Scientist: The starting design is an 85-residue minibinder against inosine-5'-monophosphate dehydrogenase from Euryarchaeota.

The binder is: DEPMQRIYLFLKNDVGMTDDEFDLFMLYFFENTIAEFHGEDGKNDDPPDLYSDEFRSFVFDFAGEYGLTEDQSRRFLELIRNFRQ

The target is: MLVQEAMTKNPVVCTAETPLRQVVALFRKHHIGGLPVLEGKELVGIVTESDLITLLKTERISDDLWLPSPFEVIEVPIREYINWEKTKHALTNIGDMPAKKIMTHRVVTATEDMSVEAAASLMLKEGIARLPVMRGKTIVGIITRADIINAIGAAYSGNGEAEE

A model of the two together, with the target as the first chain:
Amino acid sequence: MLVQEAMTKNPVVCTAETPLRQVVALFRKHHIGGLPVLEGKELVGIVTESDLITLLKTERISDDLWLPSPFEVIEVPIREYINWEKTKHALTNIGDMPAKKIMTHRVVTATEDMSVEAAASLMLKEGIARLPVMRGKTIVGIITRADIINAIGAAYSGNGEAEE
Amino acid sequence: DEPMQRIYLFLKNDVGMTDDEFDLFMLYFFENTIAEFHGEDGKNDDPPDLYSDEFRSFVFDFAGEYGLTEDQSRRFLELIRNFRQ
């Protein structure tokens, strides 16, 4: 079974400049935990829920000169905030950050003609749950561990017409 | 005693969230509340009516997507109302 047979085609993507508020909305809308990040048509990263968790646990989330005030960043975990206005201010500032600020730059990818076994092995080796699927420099899909499991399950049941 | 701490303890103990799940849940809830009721970037100063049917429906729809029961969603709404006051 090839990756192209199990992958999600035409995946939801974002740009390097996409604000995290929109990333979060896309995660919720599409029930996904990761978005390939494009500049033009080029894959430049992936932003995931793990990147968001890392950001939320950082004592100081911005050290660049962009932010007008360091008081607009998260200094402690959200669960320890006691002031609504400070919480609102910090989470609004997070929502305004571009995807490129927190994204994973080293993106491990798959090809359409890769076997699903090779893709699963690669996910295990790299400790990741999903691979963007590339045709040359163009993203054509995304494949997850769940996609592989579902595709294998359907193949065993005679292509989805299960009598179980 | 502390409003955010009460929300944390509820979601952790009664709903069973891990610390990571709590952090993501609250981020997602807050950003979606801003998008729905406070304008695109959170700079609209007109807060939602926390007692409106629209806000209740939003909270229940959101919490239901994360597996909260109807009773848990009601309790979450009550905690949010107390936190924002």
């Amino acid at each position: 079974m090839l990756v192209q047979e199990a992958m999600t085609k035409n995946p939801v993507v974002c740009t390097a400049e996409t604000p995290l508020r929109q990333v979060v909305a896309l995660f919720r809308k599409h029930h996904i935990g990761g978005l390939p990040v494009l500049e033009g048509k080029e894959l430049v990263g992936i932003v995931t829920e793990s990147d968001l968790i890392t950001l939320l646990k950082t004592e100081r989330i911005s050290d660049d000169l962009w932010l007008p005030s360091p008081f607009e960043v998260i200094e402690v975990p959200i669960r320890e905030y006691i002031n609504w206005e400070k919480t609102k201010h910090a989470l609004t500032n997070i929502g305004d950050m571009p995807a490129k600020k927190i994204m994973t730059h080293r993106v491990v990818t798959a090809t359409e003609d890769m076997s699903v076994e090779a893709a699963a092995s690669l996910m295990l080796k790299e400790g990741i749950a999903r691979l963007p699927v590339m045709r040359g420099k163009t993203i054509v899909g995304i494949i997850t561990r769940a996609d592989i499991i579902n595709a294998i399950g359907a193949a065993y049941s005679g292509n989805g017409e299960a009598e179980e | 005693d502390e409003p955010m701490q009460r929300i944390y303890l509820f979601l952790k103990n009664d709903v069973g969230m891990t610390d990571d799940e709590f952090d993501l849940f609250m981020l997602y809830f807050f950003e979606n509340t801003i998008a729905e009721f406070h304008g695109e970037d959170g700079k609209n100063d007109d807060p939602p009516d926390l007692y409106s049917d629209e806000f209740r429906s939003f909270v229940f729809d959101f919490a239901g997507e994360y597996g909260l029961t109807e009773d848990q969603s009601r309790r979450f709404l009550e905690l949010i109302r107390n936190f924002r006051q």

How do they fit together?

Colleague: Mostly through the binder's second helix. Its D20, L24, L27 and Y28 meet target residues from E49 to K57, while its F30, along with F83 and R84 in helix 4, lies against target W84. Binder N32, F62 and E65 surround target R28. All structures here are predicted, and each effect comes from comparing computed interfaces, not from measurement.

Scientist: What does E40P/E65D/R75E do?

Colleague: Only E65, in helix 3, has a steady partner, forming a salt bridge with target R28. The variant ranks worse and cannot be placed reliably. The shorter aspartate may reach the arginine poorly, but the other replacements could also contribute.

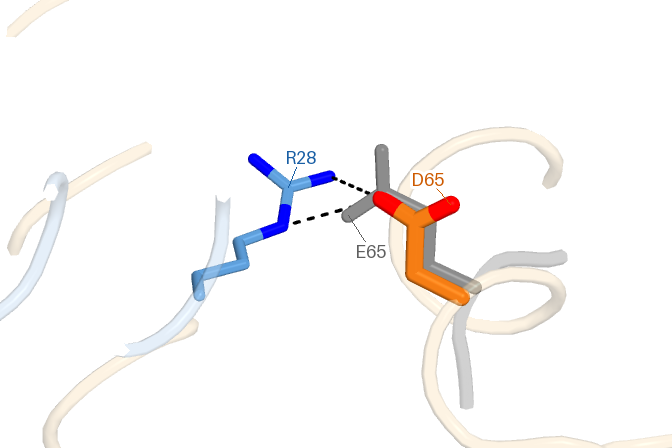
E65D beside target R28, with the old side chain gray, the new one orange and target residues blue. Here and below, any dashes link polar atoms that lie close in one sampled model; the text goes by what most predictions agree on, which may be fewer bonds.

Scientist: And D20I?

Colleague: D20 rests against target I53 and pairs with target K57. Isoleucine is predicted to impair binding, and the binder's position becomes uncertain. Losing the charge that complements the lysine is the likely cause.

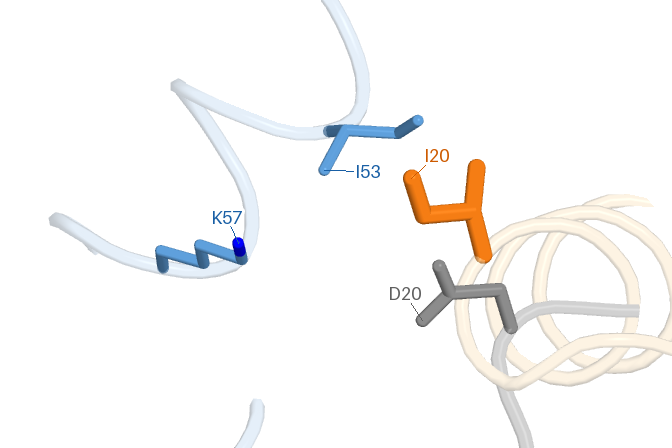
D20I with target I53 and K57.

Scientist: F22Y adds a hydroxyl. What follows?

Colleague: F22, in helix 2, has no consistent target partner. The variant ranks lower. Tyrosine meets target W66 and P68, but the binder shifts, gaining some contacts and losing others, including its E31 salt bridge to target R21. That trade may be unfavorable.

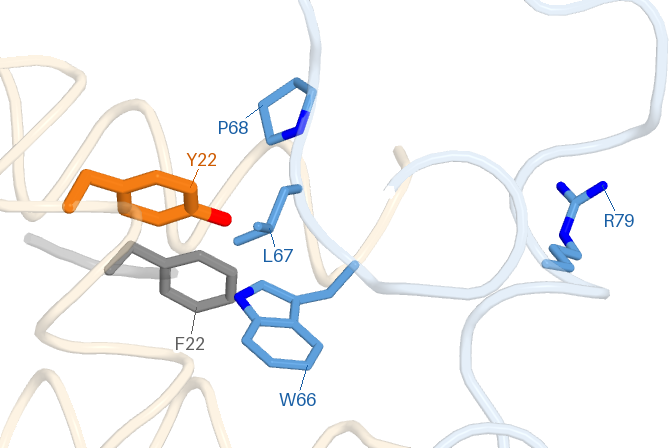
F22Y with target W66, L67, P68 and R79.

Scientist: How about F30T/E65Q?

Colleague: F30 nestles among target W84, K88 and L91, and E65 pairs with target R28. This ranks far worse, with no dependable placement. Threonine removes a broad nonpolar surface and glutamine removes a charge, so either or both could be responsible.

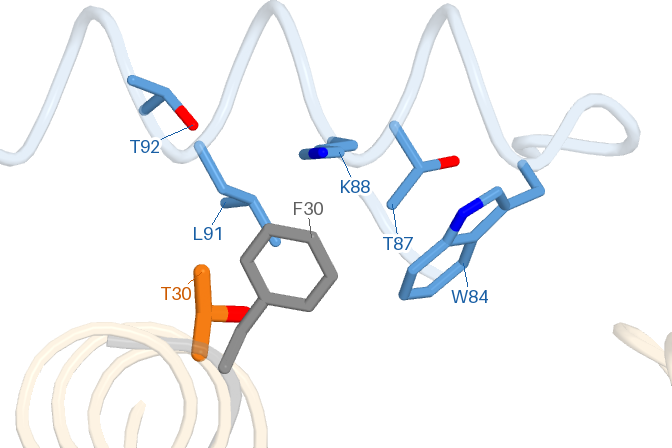
F30T, overlaid on the earlier pose, with target W84, K88 and L91.

Scientist: What happens with Y28N?

Colleague: Y28 contacts target V24, F27 and E49, hydrogen-bonding to the glutamate. The replacement is predicted to be severely damaging, leaving the arrangement unresolved. Asparagine can form hydrogen bonds too, but probably lacks the reach and surface to stand in for the ring.

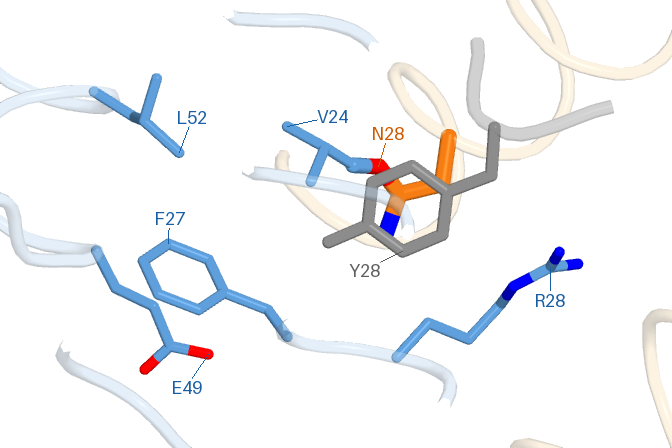
Y28N with target V24, F27 and E49.

Scientist: And Y28K/E31N?

Colleague: This replaces the same tyrosine along with E31, the salt-bridge partner of target R21. It ranks far lower and yields no trustworthy complex. Lysine could in principle pair with target E49, but the result fits a need for the ring, although E31N clouds that reading.

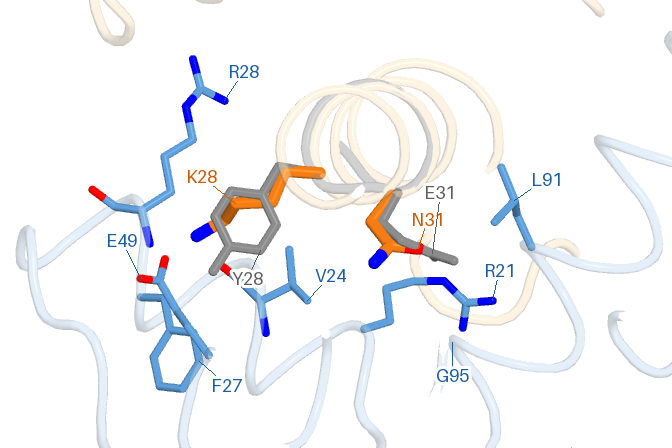
Y28K/E31N, overlaid on the earlier pose, with target R21, V24, F27 and E49.

Scientist: What about Y8S/L24F?

Colleague: Y8, in helix 1, makes no regular contact, whereas L24 sits among target E49, L52 and I53. The pair is predicted to impair binding greatly, and no clear docking emerges. Phenylalanine may crowd the leucine's space, though Y8S could matter too.

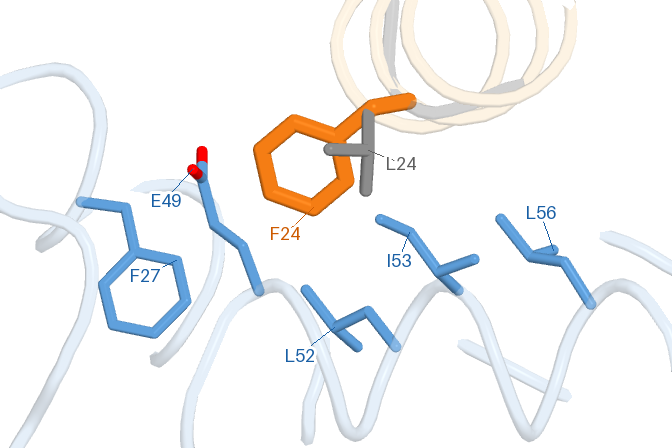
L24F, overlaid on the earlier pose, with target E49, L52 and I53.

Scientist: How does D23L/N32E fare?

Colleague: Both lie in helix 2, where D23 grazes target L56 and K57, and N32 hydrogen-bonds to target R28. The variant ranks better and replaces the start as the current lead. L23 lies along target K57, and E32 forms a salt bridge with target R28. The binder shifts, bringing its Y28 and Y66 to that arginine and breaking its E31 bridge to target R21. Nonpolar contact and charge pairing could both help, but their shares cannot be separated.

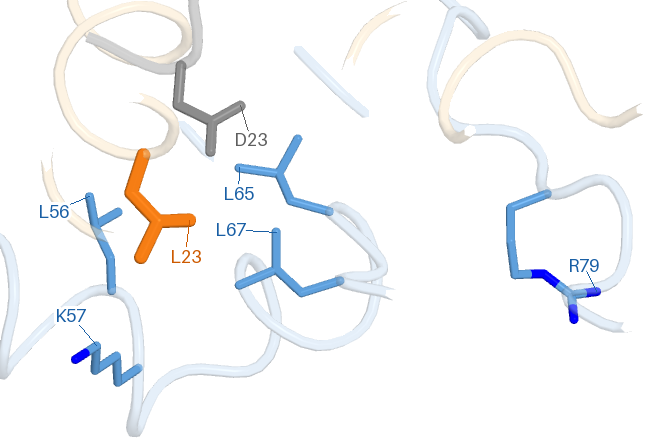
D23L with target L56, K57 and L67.

Scientist: What does H38D do on that background?

Colleague: H38, farther along helix 2, only brushes target K88. Aspartate is predicted to be beneficial and is carried forward. It forms a salt bridge with that lysine as the binder shifts again, so charge complementarity is a plausible reason.

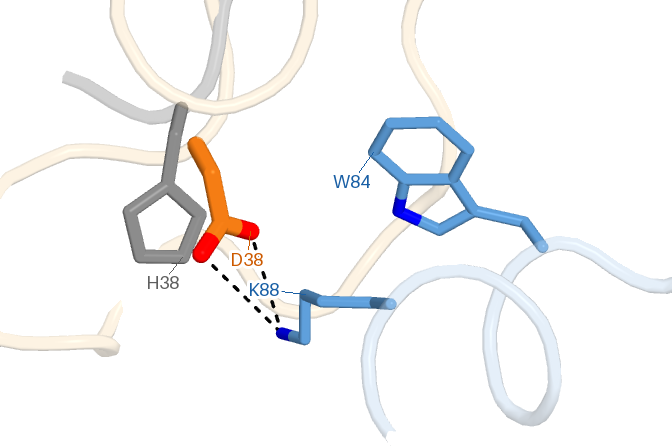
H38D with target W84 and K88.

Scientist: And shortening an acid, with E31D?

Colleague: In the current lead, E31 leans on target V24. The replacement is predicted to be neutral and is not kept. Aspartate only skims target V24 and L91, while binder D45 comes near the like-charged target E85. With its salt bridge already gone, the glutamate may have little to lose.

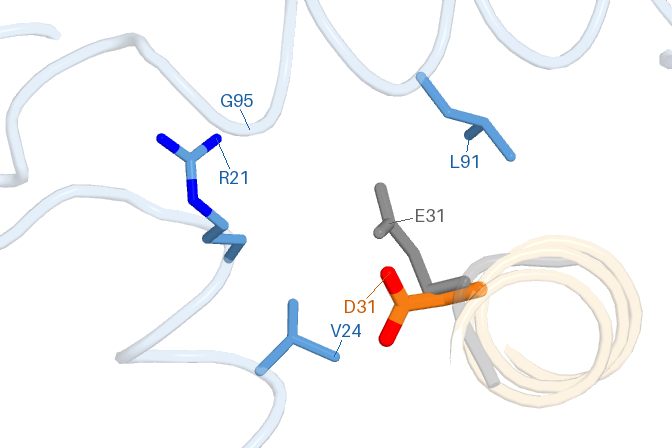
E31D with target R21, V24 and L91.

Scientist: What of M4A/D19Q/L24Y?

Colleague: M4, in helix 1, now touches target W66 and I82, D19 has no stable partner, and L24 meets target E49 and I53. The variant ranks far worse, with no credible placement. Lost methionine contacts or added bulk at binder position 24 could explain it.

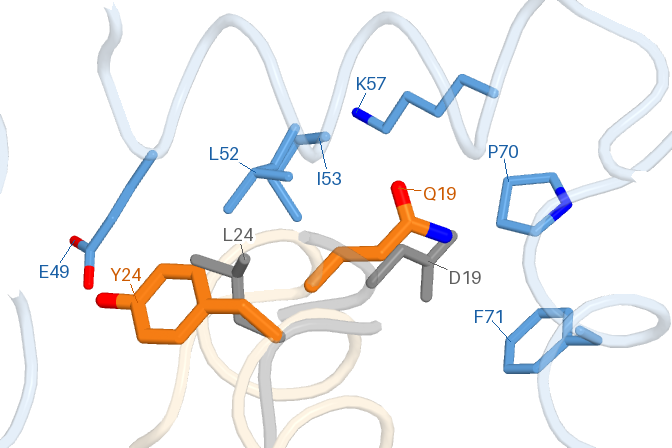
D19Q/L24Y with target E49, I53, K57 and P70.

Scientist: And L24Y alone?

Colleague: Exchanging just that leucine, beside target E49 and I53, is predicted to be strongly deleterious. The complex is again poorly defined, so this replacement could account for the triple's result. Together with the phenylalanine variant, it suggests that an aromatic ring fits badly against this target helix.

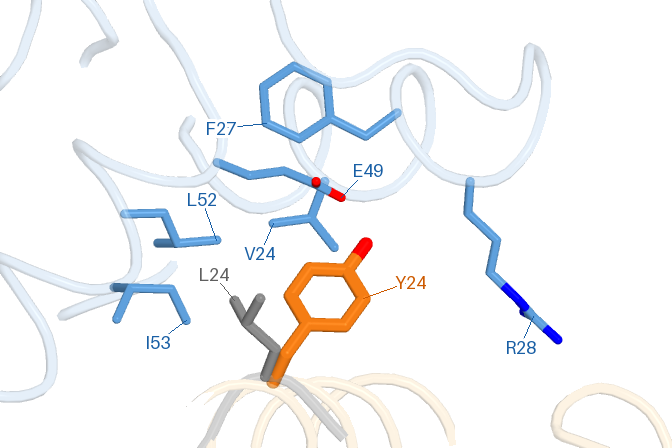
L24Y with target E49, L52 and I53.

Scientist: What does R84M do?

Colleague: Binder R84 touches target W84 in the starting design but has no steady contact in the current lead. Methionine is predicted to improve binding and is retained. It settles against that tryptophan, as does binder F83, while binder loop residues P47 and P48 lose contact with it. An uncharged, flexible side chain probably suits the indole ring better.

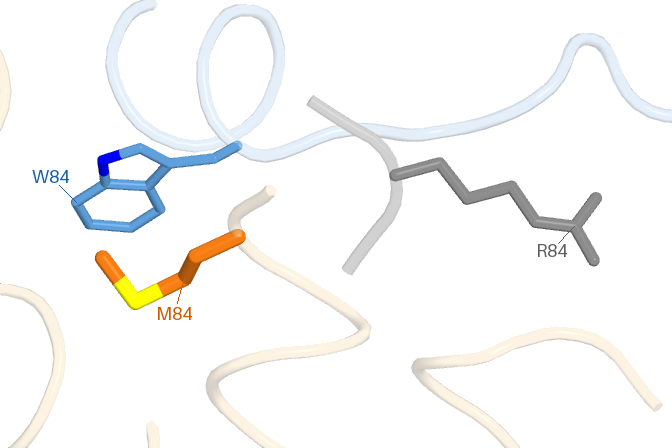
R84M with target W84, the old binder overlaid on the new pose.

Scientist: How about E31M/D38H/P48I?

Colleague: E31 touches target V24, D38 pairs with target K88, and P48 has no lasting contact. The variant ranks higher and becomes the current lead. M31 lies against target R21 and V24, H38 contacts target K88 without a salt bridge, and I48 just reaches target W84. Methionine's nonpolar contact may outweigh the lost charge pair, but no replacement is isolated, and this does not show that histidine is preferable to aspartate.

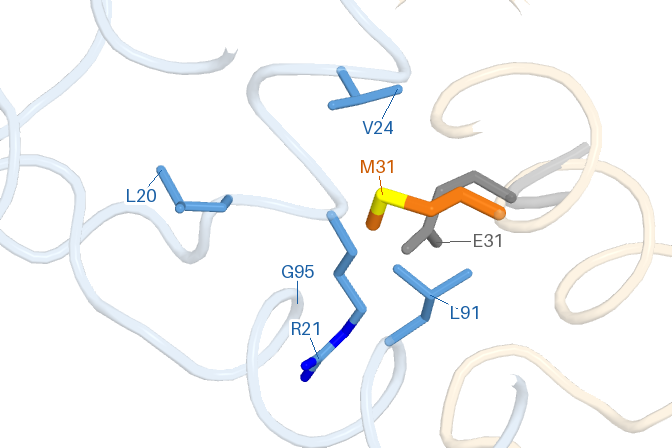
E31M with target R21, V24 and L91.

Scientist: What happens with E2S/M84L?

Colleague: E2, in a loop, lightly contacts target I82, and M84 rests on target W84. The pair ranks about the same, so the current lead stands. Serine finds no steady partner, while leucine keeps the tryptophan contact, suggesting that either nonpolar side chain can serve there.

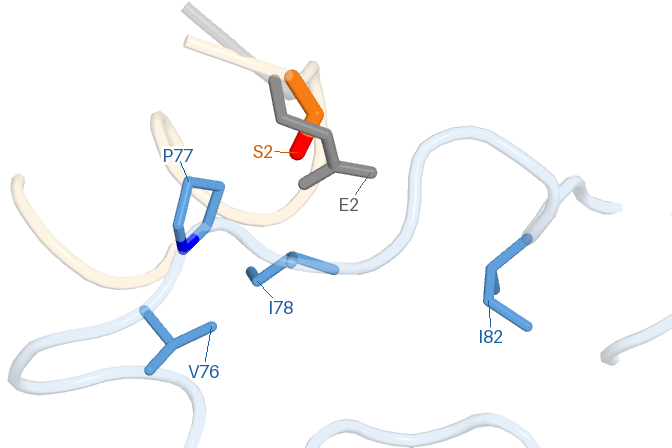
E2S with target I78 and I82.

Scientist: And M4W/F22L?

Colleague: M4 and F22 both touch target W66 in the current lead. The variant is predicted to be tolerated, with no clear gain, and is not carried forward. W4 meets target I82 instead, and L22 makes no consistent contact. The contacts do not readily explain why so little changes.

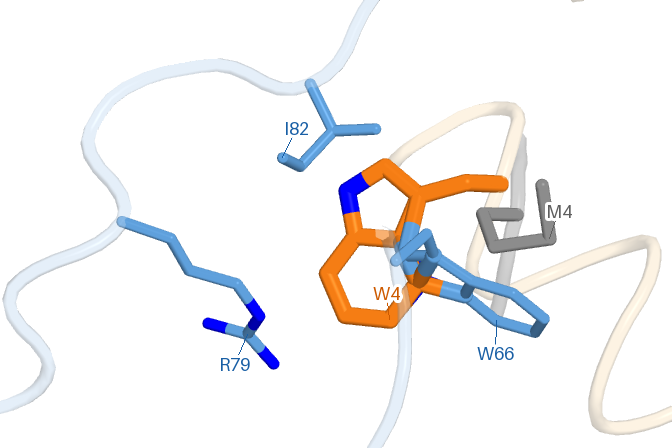
M4W with target W66, R79 and I82.

Scientist: Which design ranks best overall?

Colleague: The one carrying D23L/E31M/N32E/P48I/R84M, with histidine back at position 38. It ranks far better than the start, and its interface is predicted with confidence.

Its sequence is: DEPMQRIYLFLKNDVGMTDDEFLLFMLYFFMETIAEFHGEDGKNDDPIDLYSDEFRSFVFDFAGEYGLTEDQSRRFLELIRNFMQ

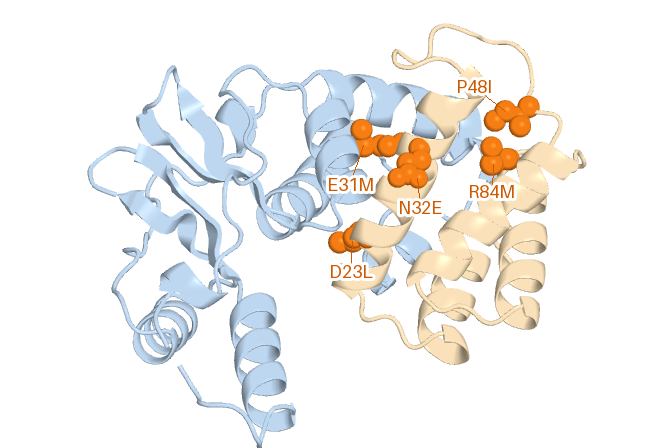
The whole final complex, with the target pale blue, the binder pale orange and side chains that differ from the start as orange spheres.

Scientist: So what does this target want from a binder?

Colleague: The predictions favor a helix with a largely nonpolar face. Binder L24 sits against target E49 and I53, binder L27 against target L52 and L56, and binder Y28 supplies both a ring for target V24 and a hydrogen bond to target E49. Around target W84, they favor nonpolar side chains: binder F30, F83 and methionine or leucine at 84. Binder L23 and M31 extend the nonpolar face, though their support comes only from combined replacements.

Acids belong opposite the target's basic residues, with binder D20 facing target K57, and binder E32 and E65 facing target R28. Aspartate at binder position 38 also suits target K88, although the best design does without it and has a salt bridge there from its D45.

The predictions argue against aromatic residues at binder position 24, tyrosine at 22, and giving up the D20 charge or the Y28 ring. Less certainly, since those replacements come with others, they also disfavor shrinking F30 and shortening or neutralizing E65.